Engineer: The starting design is an antibody Fv against a subtilisin inhibitor domain-containing protein from Amycolatopsis acidiphila.

Target: MVVLPHAASAAEPEQALVHASPQNDCKLNVRAGADVGSTLLATLSCTNYTTCVSATDVPCGPYATGGVYTCVGSDGKQLTDNRWAEVAWRAPQKSYVAVGCAVFRA

Starting design: VH: QVQLQQSGAELMKPGASVKISCKATGYTFTDNYMEWVKQRPGHGLEWIGEIINYLDQTNYNEKFKGKATFTADTSSNTAYMQLSSLTSEDSAVYYCARSTRQIGNGGLYWGQGTSVTVSS VL: DIKMTQSPSSMYASLGERVTITCKASQDIYGFVSWFQQKPGKSPKTLIYRASRLADGVPSRFSGSGSGQDYSLTISSLEYEDMGIYYCLQRLQYPLTFGSGTKLEIK

Numbering runs sequentially along each chain. How does the antibody sit?

Analyst: Heavy CDR-H2 covers target Val53, Ala88 and Ala91 to Lys94, while CDR-H3 meets target Pro13 to Ala16. Light Phe32 rests against target Asp57 to Pro59, and CDR-L3 runs along target Pro62 and Tyr63, making backbone hydrogen bonds to the latter. All structures and binding outcomes here are computed, not measured.

Engineer: With that as the working design, what does heavy p.Gln102Pro do?

Analyst: The modelled interaction gets much weaker, so it is dropped. The glutamine touches target Pro13, whereas the variant has no reliable placement. Proline may restrict CDR-H3 in a way this pose cannot accommodate.

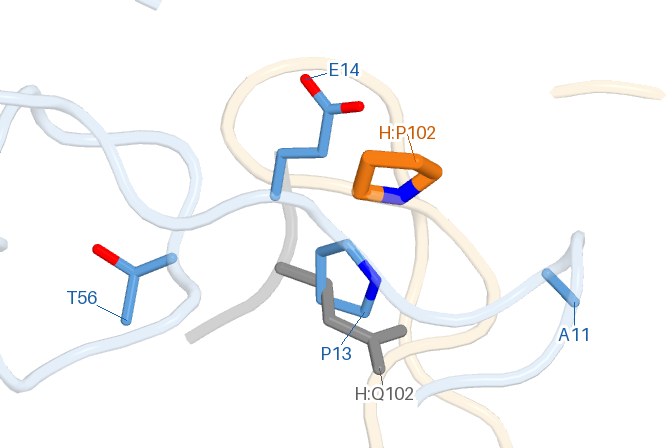
Heavy p.Gln102Pro near target Pro13 and Glu14, with the old side chain gray, the new orange and target residues blue, as in all close-ups. In every panel, a dashed line is a polar contact in that particular model; the description keeps to bonds found in a majority of the models.

Engineer: And heavy p.Ser99Arg?

Analyst: Predicted affinity rises, and it joins the working design. Serine makes no steady contact, but the longer arginine reaches target Thr56. Heavy Tyr33 also gains a hydrogen bond to the backbone of target Val53, so the benefit may be partly indirect.

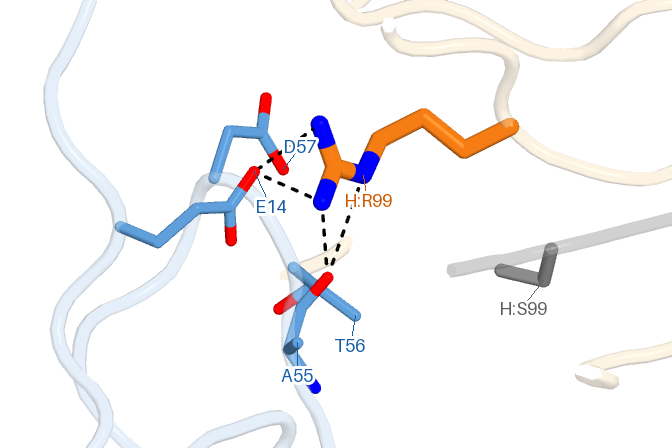
Heavy p.Ser99Arg near target Thr56 and Asp57.

Engineer: What about light p.Tyr94Leu?

Analyst: It is predicted to be very harmful and is discarded. The tyrosine lies against target Pro62 and Tyr63, bonding to the latter backbone to backbone. With leucine the docking becomes uncertain, suggesting that a flat ring suits this surface better than a branched chain.

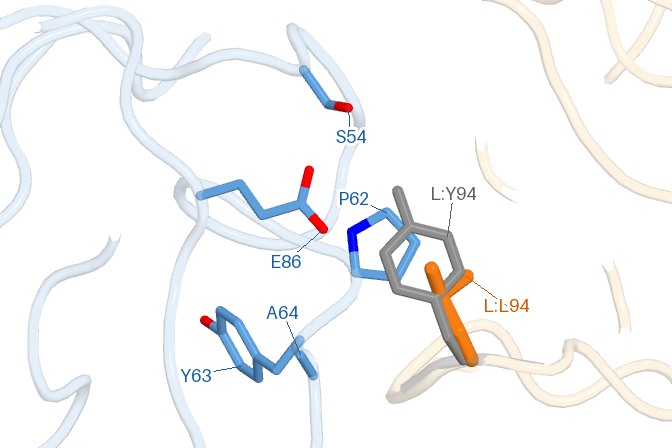
Light p.Tyr94Leu overlaid on the earlier pose, near target Pro62 and Tyr63.

Engineer: Heavy p.Arg99Leu with light p.Phe32Leu/p.Arg91Lys/p.Gln93Asp?

Analyst: The set is predicted to destabilize the complex greatly and is dropped. The original residues touch target Thr56 to Pro59, Tyr63 and Thr65, including a salt bridge from light Arg91 to target Asp57. No dependable pose remains, and no single substitution can be blamed.

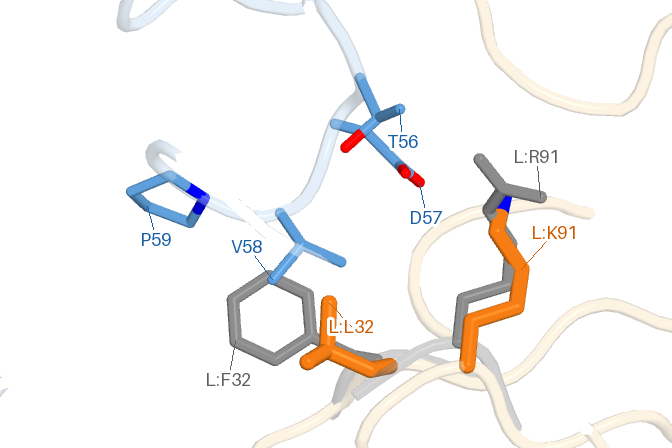
Light p.Phe32Leu/p.Arg91Lys overlaid on the earlier pose, near target Thr56 to Pro59.

Engineer: How about heavy p.Leu55Phe/p.Gln57Ile with light p.Leu92Tyr/p.Gln93Ile?

Analyst: The modelled interaction gets stronger, and all four are kept. Heavy Phe55 retains target Val53, Ala88 and Ala91 and adds Gln15. Heavy Ile57 trades hydrogen bonds for nonpolar contact with target Val53, Ala91 and Pro92. Light Tyr92 adds target Val58 and a hydrogen bond to Arg83, while light Ile93 keeps target Tyr63 but loses the bond to Thr65. The pose shifts, and light Arg91 loses its salt bridge. Better hydrophobic coverage may explain the gain, but the credit is shared.

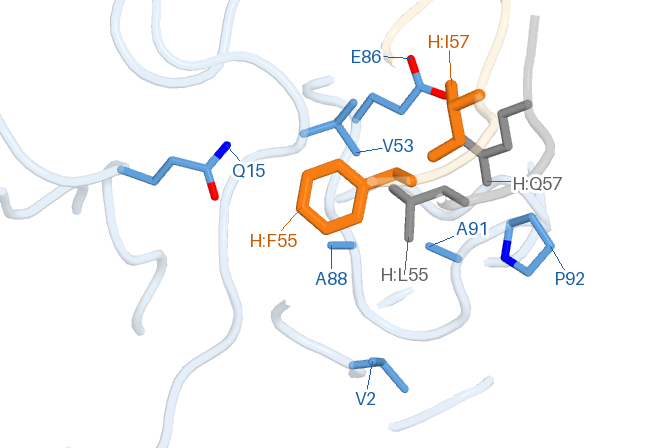
Heavy p.Leu55Phe/p.Gln57Ile near target Val53, Ala88, Ala91 and Pro92.

Engineer: Heavy p.Gly104Pro?

Analyst: It is predicted to be harmless, but is not adopted. Neither residue steadily touches the target, though light Phe32 regains target Pro59.

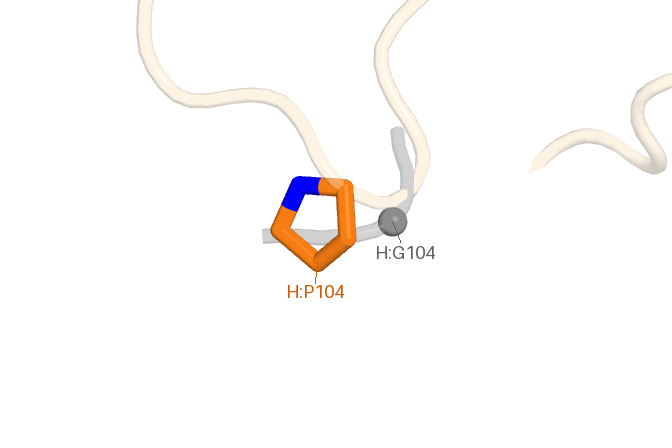
Heavy p.Gly104Pro, with no target residue close enough to draw.

Engineer: What happens with heavy p.Tyr33Ala/p.Arg99Gly/p.Ile103Leu and light p.Phe32Tyr?

Analyst: Predicted affinity holds level, so the working design stands. The pose shifts, and heavy positions 33 and 99 give up target Ser54 to Thr56. Neither residue at heavy 103 makes steady contact, and light Tyr32 keeps target Asp57 and Val58. The lost contacts seem dispensable in this combination.

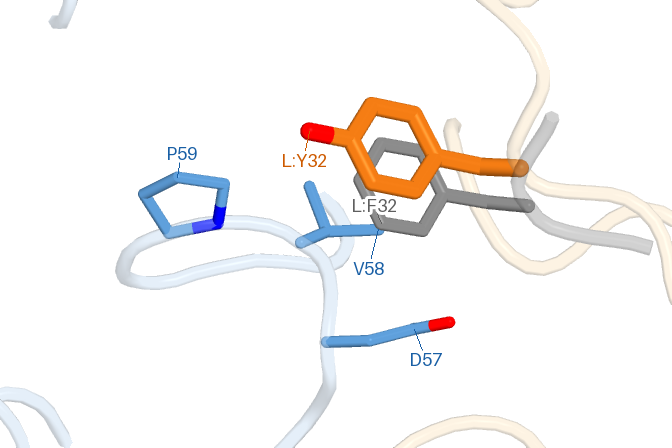
Light p.Phe32Tyr near target Asp57, Val58 and Pro59.

Engineer: And light p.Phe32Tyr alone?

Analyst: The predicted effect is neutral, and phenylalanine stays. Either ring meets target Asp57 and Val58, with no new bond from the hydroxyl. Heavy Asp56 gains target Pro92, while heavy Tyr33 loses some contact.

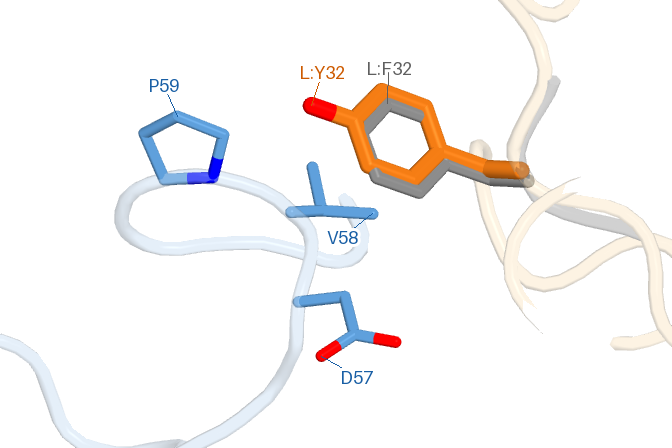
The single substitution light p.Phe32Tyr beside target Asp57 to Pro59.

Engineer: Heavy p.Asp56Ser with light p.Arg91Trp/p.Tyr92Asn/p.Tyr94Trp?

Analyst: Predicted affinity falls sharply, and the set is discarded. Heavy Asp56 and light Arg91 only graze the target, but the two light tyrosines hold target Tyr63 and its surroundings. The variant finds no convincing placement. Disturbing CDR-L3 is a plausible cause, though nothing is isolated.

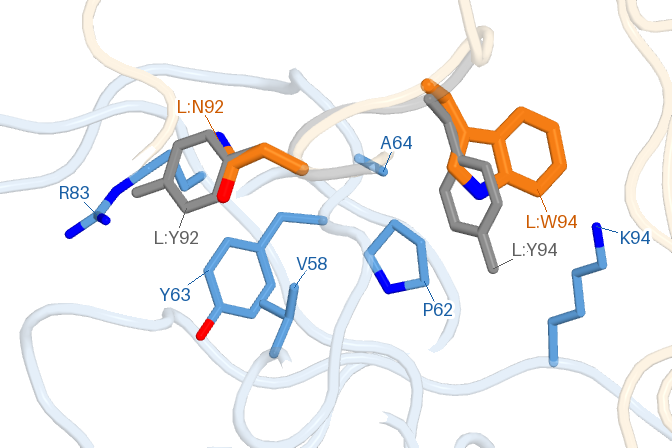
Light p.Tyr92Asn/p.Tyr94Trp overlaid on the earlier pose, near target Pro62, Tyr63 and Arg83.

Engineer: What does heavy p.Gln102Pro do in the current working design?

Analyst: This time it is predicted to be harmless, though it is not kept. The glutamine has already lost its contact with target Pro13, and proline makes none. Its cost seems to depend on how the loop sits.

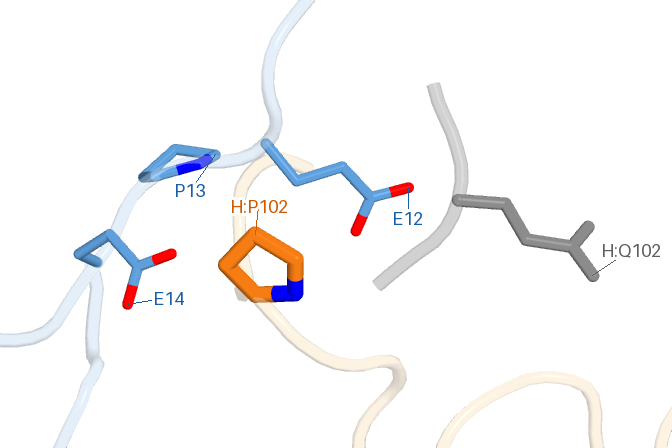
Heavy p.Gln102Pro near target Glu12 to Glu14, with the old binder overlaid on the new pose.

Engineer: Light p.Tyr94Phe?

Analyst: The modelled interaction is essentially unchanged, and tyrosine stays. Phenylalanine preserves the contacts with target Pro62 and Tyr63, including the backbone bond. Given the leucine result, the ring appears to matter more than the hydroxyl.

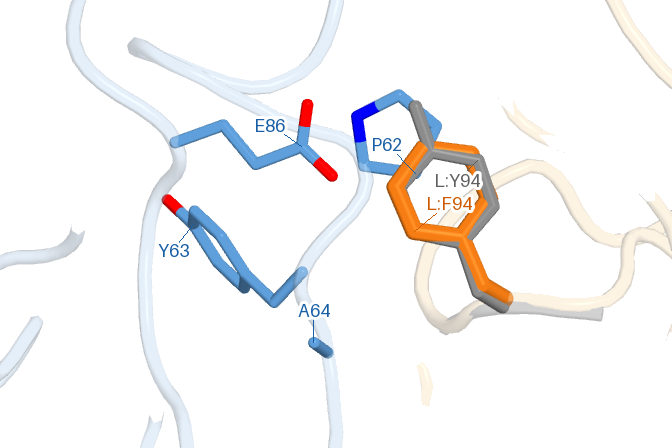
Light p.Tyr94Phe near target Pro62 and Tyr63.

Engineer: And light p.Ile93His?

Analyst: The predicted effect is negative, so isoleucine remains. Histidine keeps target Tyr63, adds Ala64 and hydrogen bonds to Thr65, but light Tyr94 loses its packing against target Tyr63. The new polar contacts may not repay that disturbance.

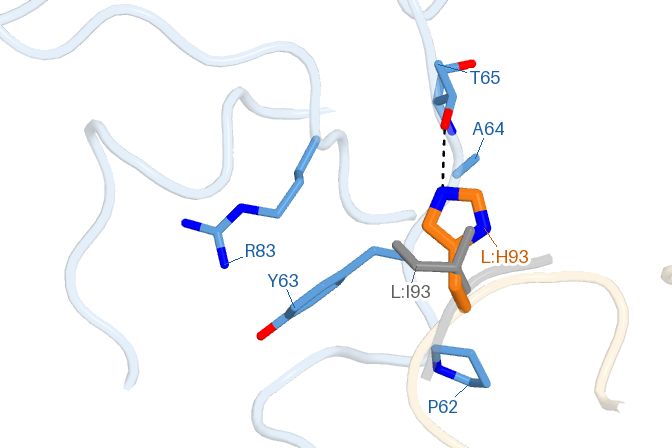
Light p.Ile93His near target Tyr63, Ala64 and Thr65.

Engineer: What about heavy p.Arg101Tyr?

Analyst: Predicted affinity hardly moves, and arginine stays. A salt bridge to target Glu12 gives way to ring contact with Glu12 and Pro13, so the charge seems unnecessary.

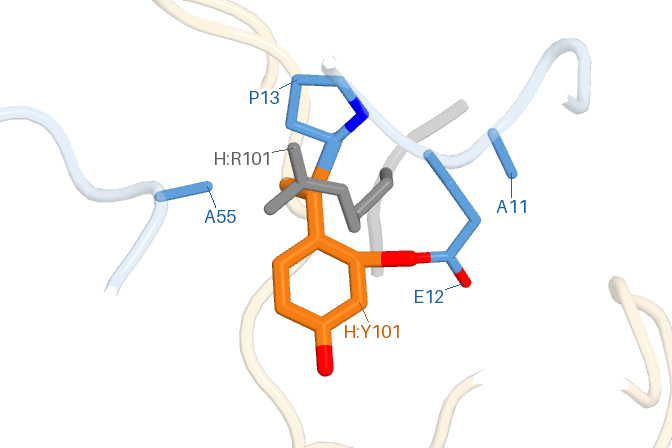
Heavy p.Arg101Tyr near target Glu12 and Pro13.

Engineer: Heavy p.Thr30Arg/p.Asn32Thr with light p.Tyr92Leu/p.Ile93Leu?

Analyst: Together they are predicted to be harmless, and none is carried forward. The heavy positions make little or no contact before or after. Light Leu92 loses target Val58 and Arg83 but keeps Tyr63 and its backbone bond, while light Leu93 touches target Tyr63 and Arg83, perhaps compensating.

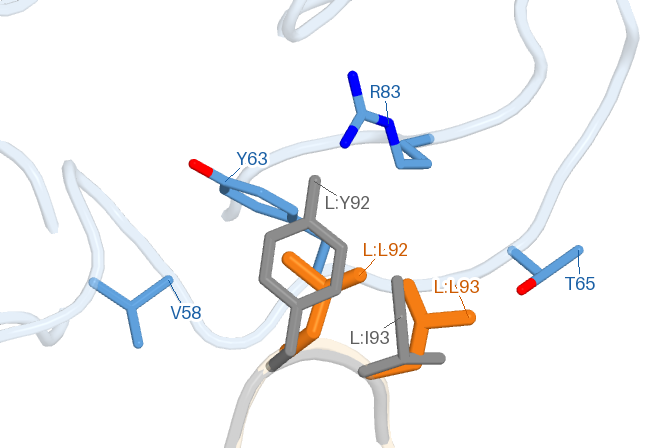
Light p.Tyr92Leu/p.Ile93Leu near target Val58, Tyr63 and Arg83.

Engineer: How does heavy p.Tyr54Asp fare?

Analyst: The modelled interaction gets far weaker, and it is dropped. The tyrosine only brushes target Pro5 and His6, yet the variant has no reliable pose. Those contacts don't explain the loss; removing a ring or adding charge might unsettle CDR-H2.

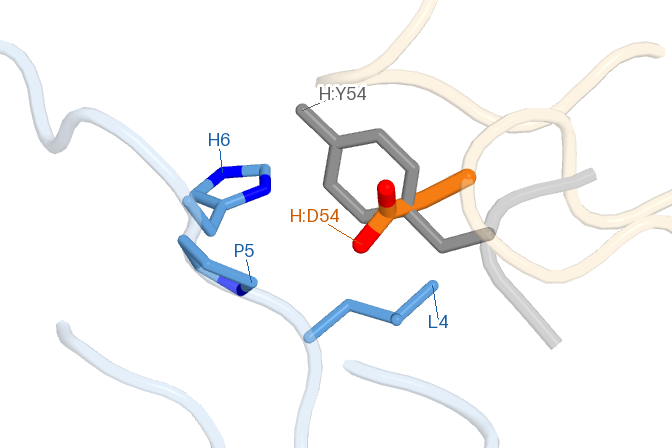
Heavy p.Tyr54Asp overlaid on the earlier pose, near target Leu4, Pro5 and His6.

Engineer: Heavy p.Gly107Thr?

Analyst: It is predicted to stabilize the complex and enters the working design. Neither residue steadily touches the target. However, heavy Tyr54 gains target Pro13, heavy Ile103 forms a backbone hydrogen bond to target Glu14, and light Phe32 regains target Pro59. Threonine is less flexible than glycine and may help shape CDR-H3.

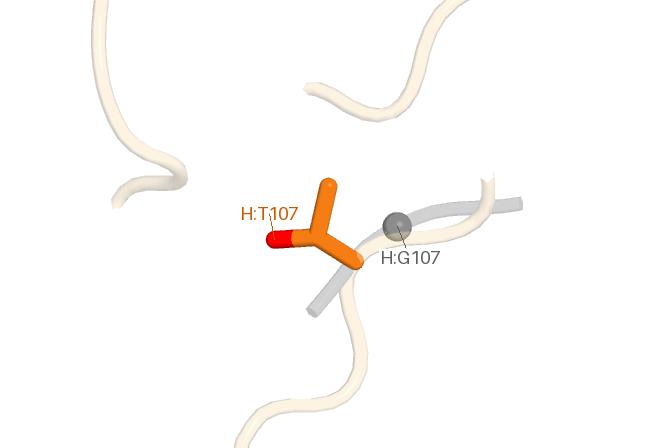
Heavy p.Gly107Thr, with no target residue within drawing range.

Engineer: And heavy p.Ile57Trp?

Analyst: The predicted effect is strongly negative, so isoleucine stays. Tryptophan keeps target Val53, Pro92 and Lys94, and adds Glu86 and Gln93 while losing Ala91. The contacts just gained by heavy Tyr54 and Ile103 also vanish, suggesting that its bulk displaces the heavy loops.

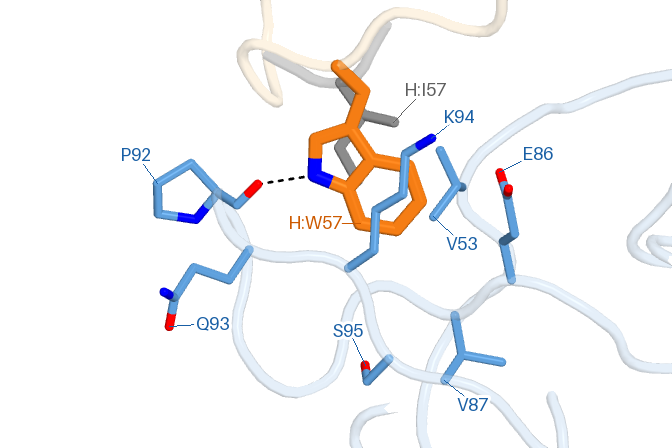
Heavy p.Ile57Trp near target Val53, Glu86 and Pro92 to Lys94.

Engineer: Which design is best overall, and what does this target want?

Analyst: The best carries heavy p.Leu55Phe/p.Gln57Ile/p.Ser99Arg/p.Gly107Thr and light p.Leu92Tyr/p.Gln93Ile. Its predicted affinity is far above the starting design's, and its interface is modelled with confidence.

Final design: VH: QVQLQQSGAELMKPGASVKISCKATGYTFTDNYMEWVKQRPGHGLEWIGEIINYFDITNYNEKFKGKATFTADTSSNTAYMQLSSLTSEDSAVYYCARRTRQIGNGTLYWGQGTSVTVSS VL: DIKMTQSPSSMYASLGERVTITCKASQDIYGFVSWFQQKPGKSPKTLIYRASRLADGVPSRFSGSGSGQDYSLTISSLEYEDMGIYYCLQRYIYPLTFGSGTKLEIK

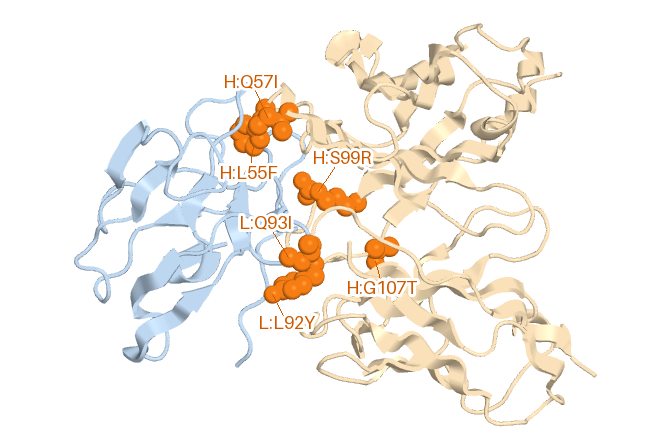
The whole final complex, target pale blue and binder pale orange, with side chains that differ from the start as orange spheres.

Analyst: The predictions favor hydrophobic heavy residues 52, 55 and 57 around target Val53, Ala88, Ala91 and Pro92, with moderate bulk at 57. Beside them, heavy Thr58 and Asn59 hydrogen bond to target Lys94, and heavy Asn59 also to target Glu86. Heavy Tyr54 and Ile103 hold the stretch from target Pro13 to Ala16, apparently helped by heavy Thr107. Heavy Arg99 helps on arrival but has no steady contact in the final pose.

On the light chain, they favor backbone bonds from 92 and 94 to target Tyr63, tyrosine or phenylalanine at 32 and 94, and a nonpolar side chain at 93. Light Arg91 again forms its salt bridge with target Asp57.

They argue against aspartate at heavy 54, tryptophan at heavy 57, histidine at light 93 and leucine at light 94, while proline at heavy 102 depends on context. Extra contacts at one position are not worth disturbing the rest of the interface.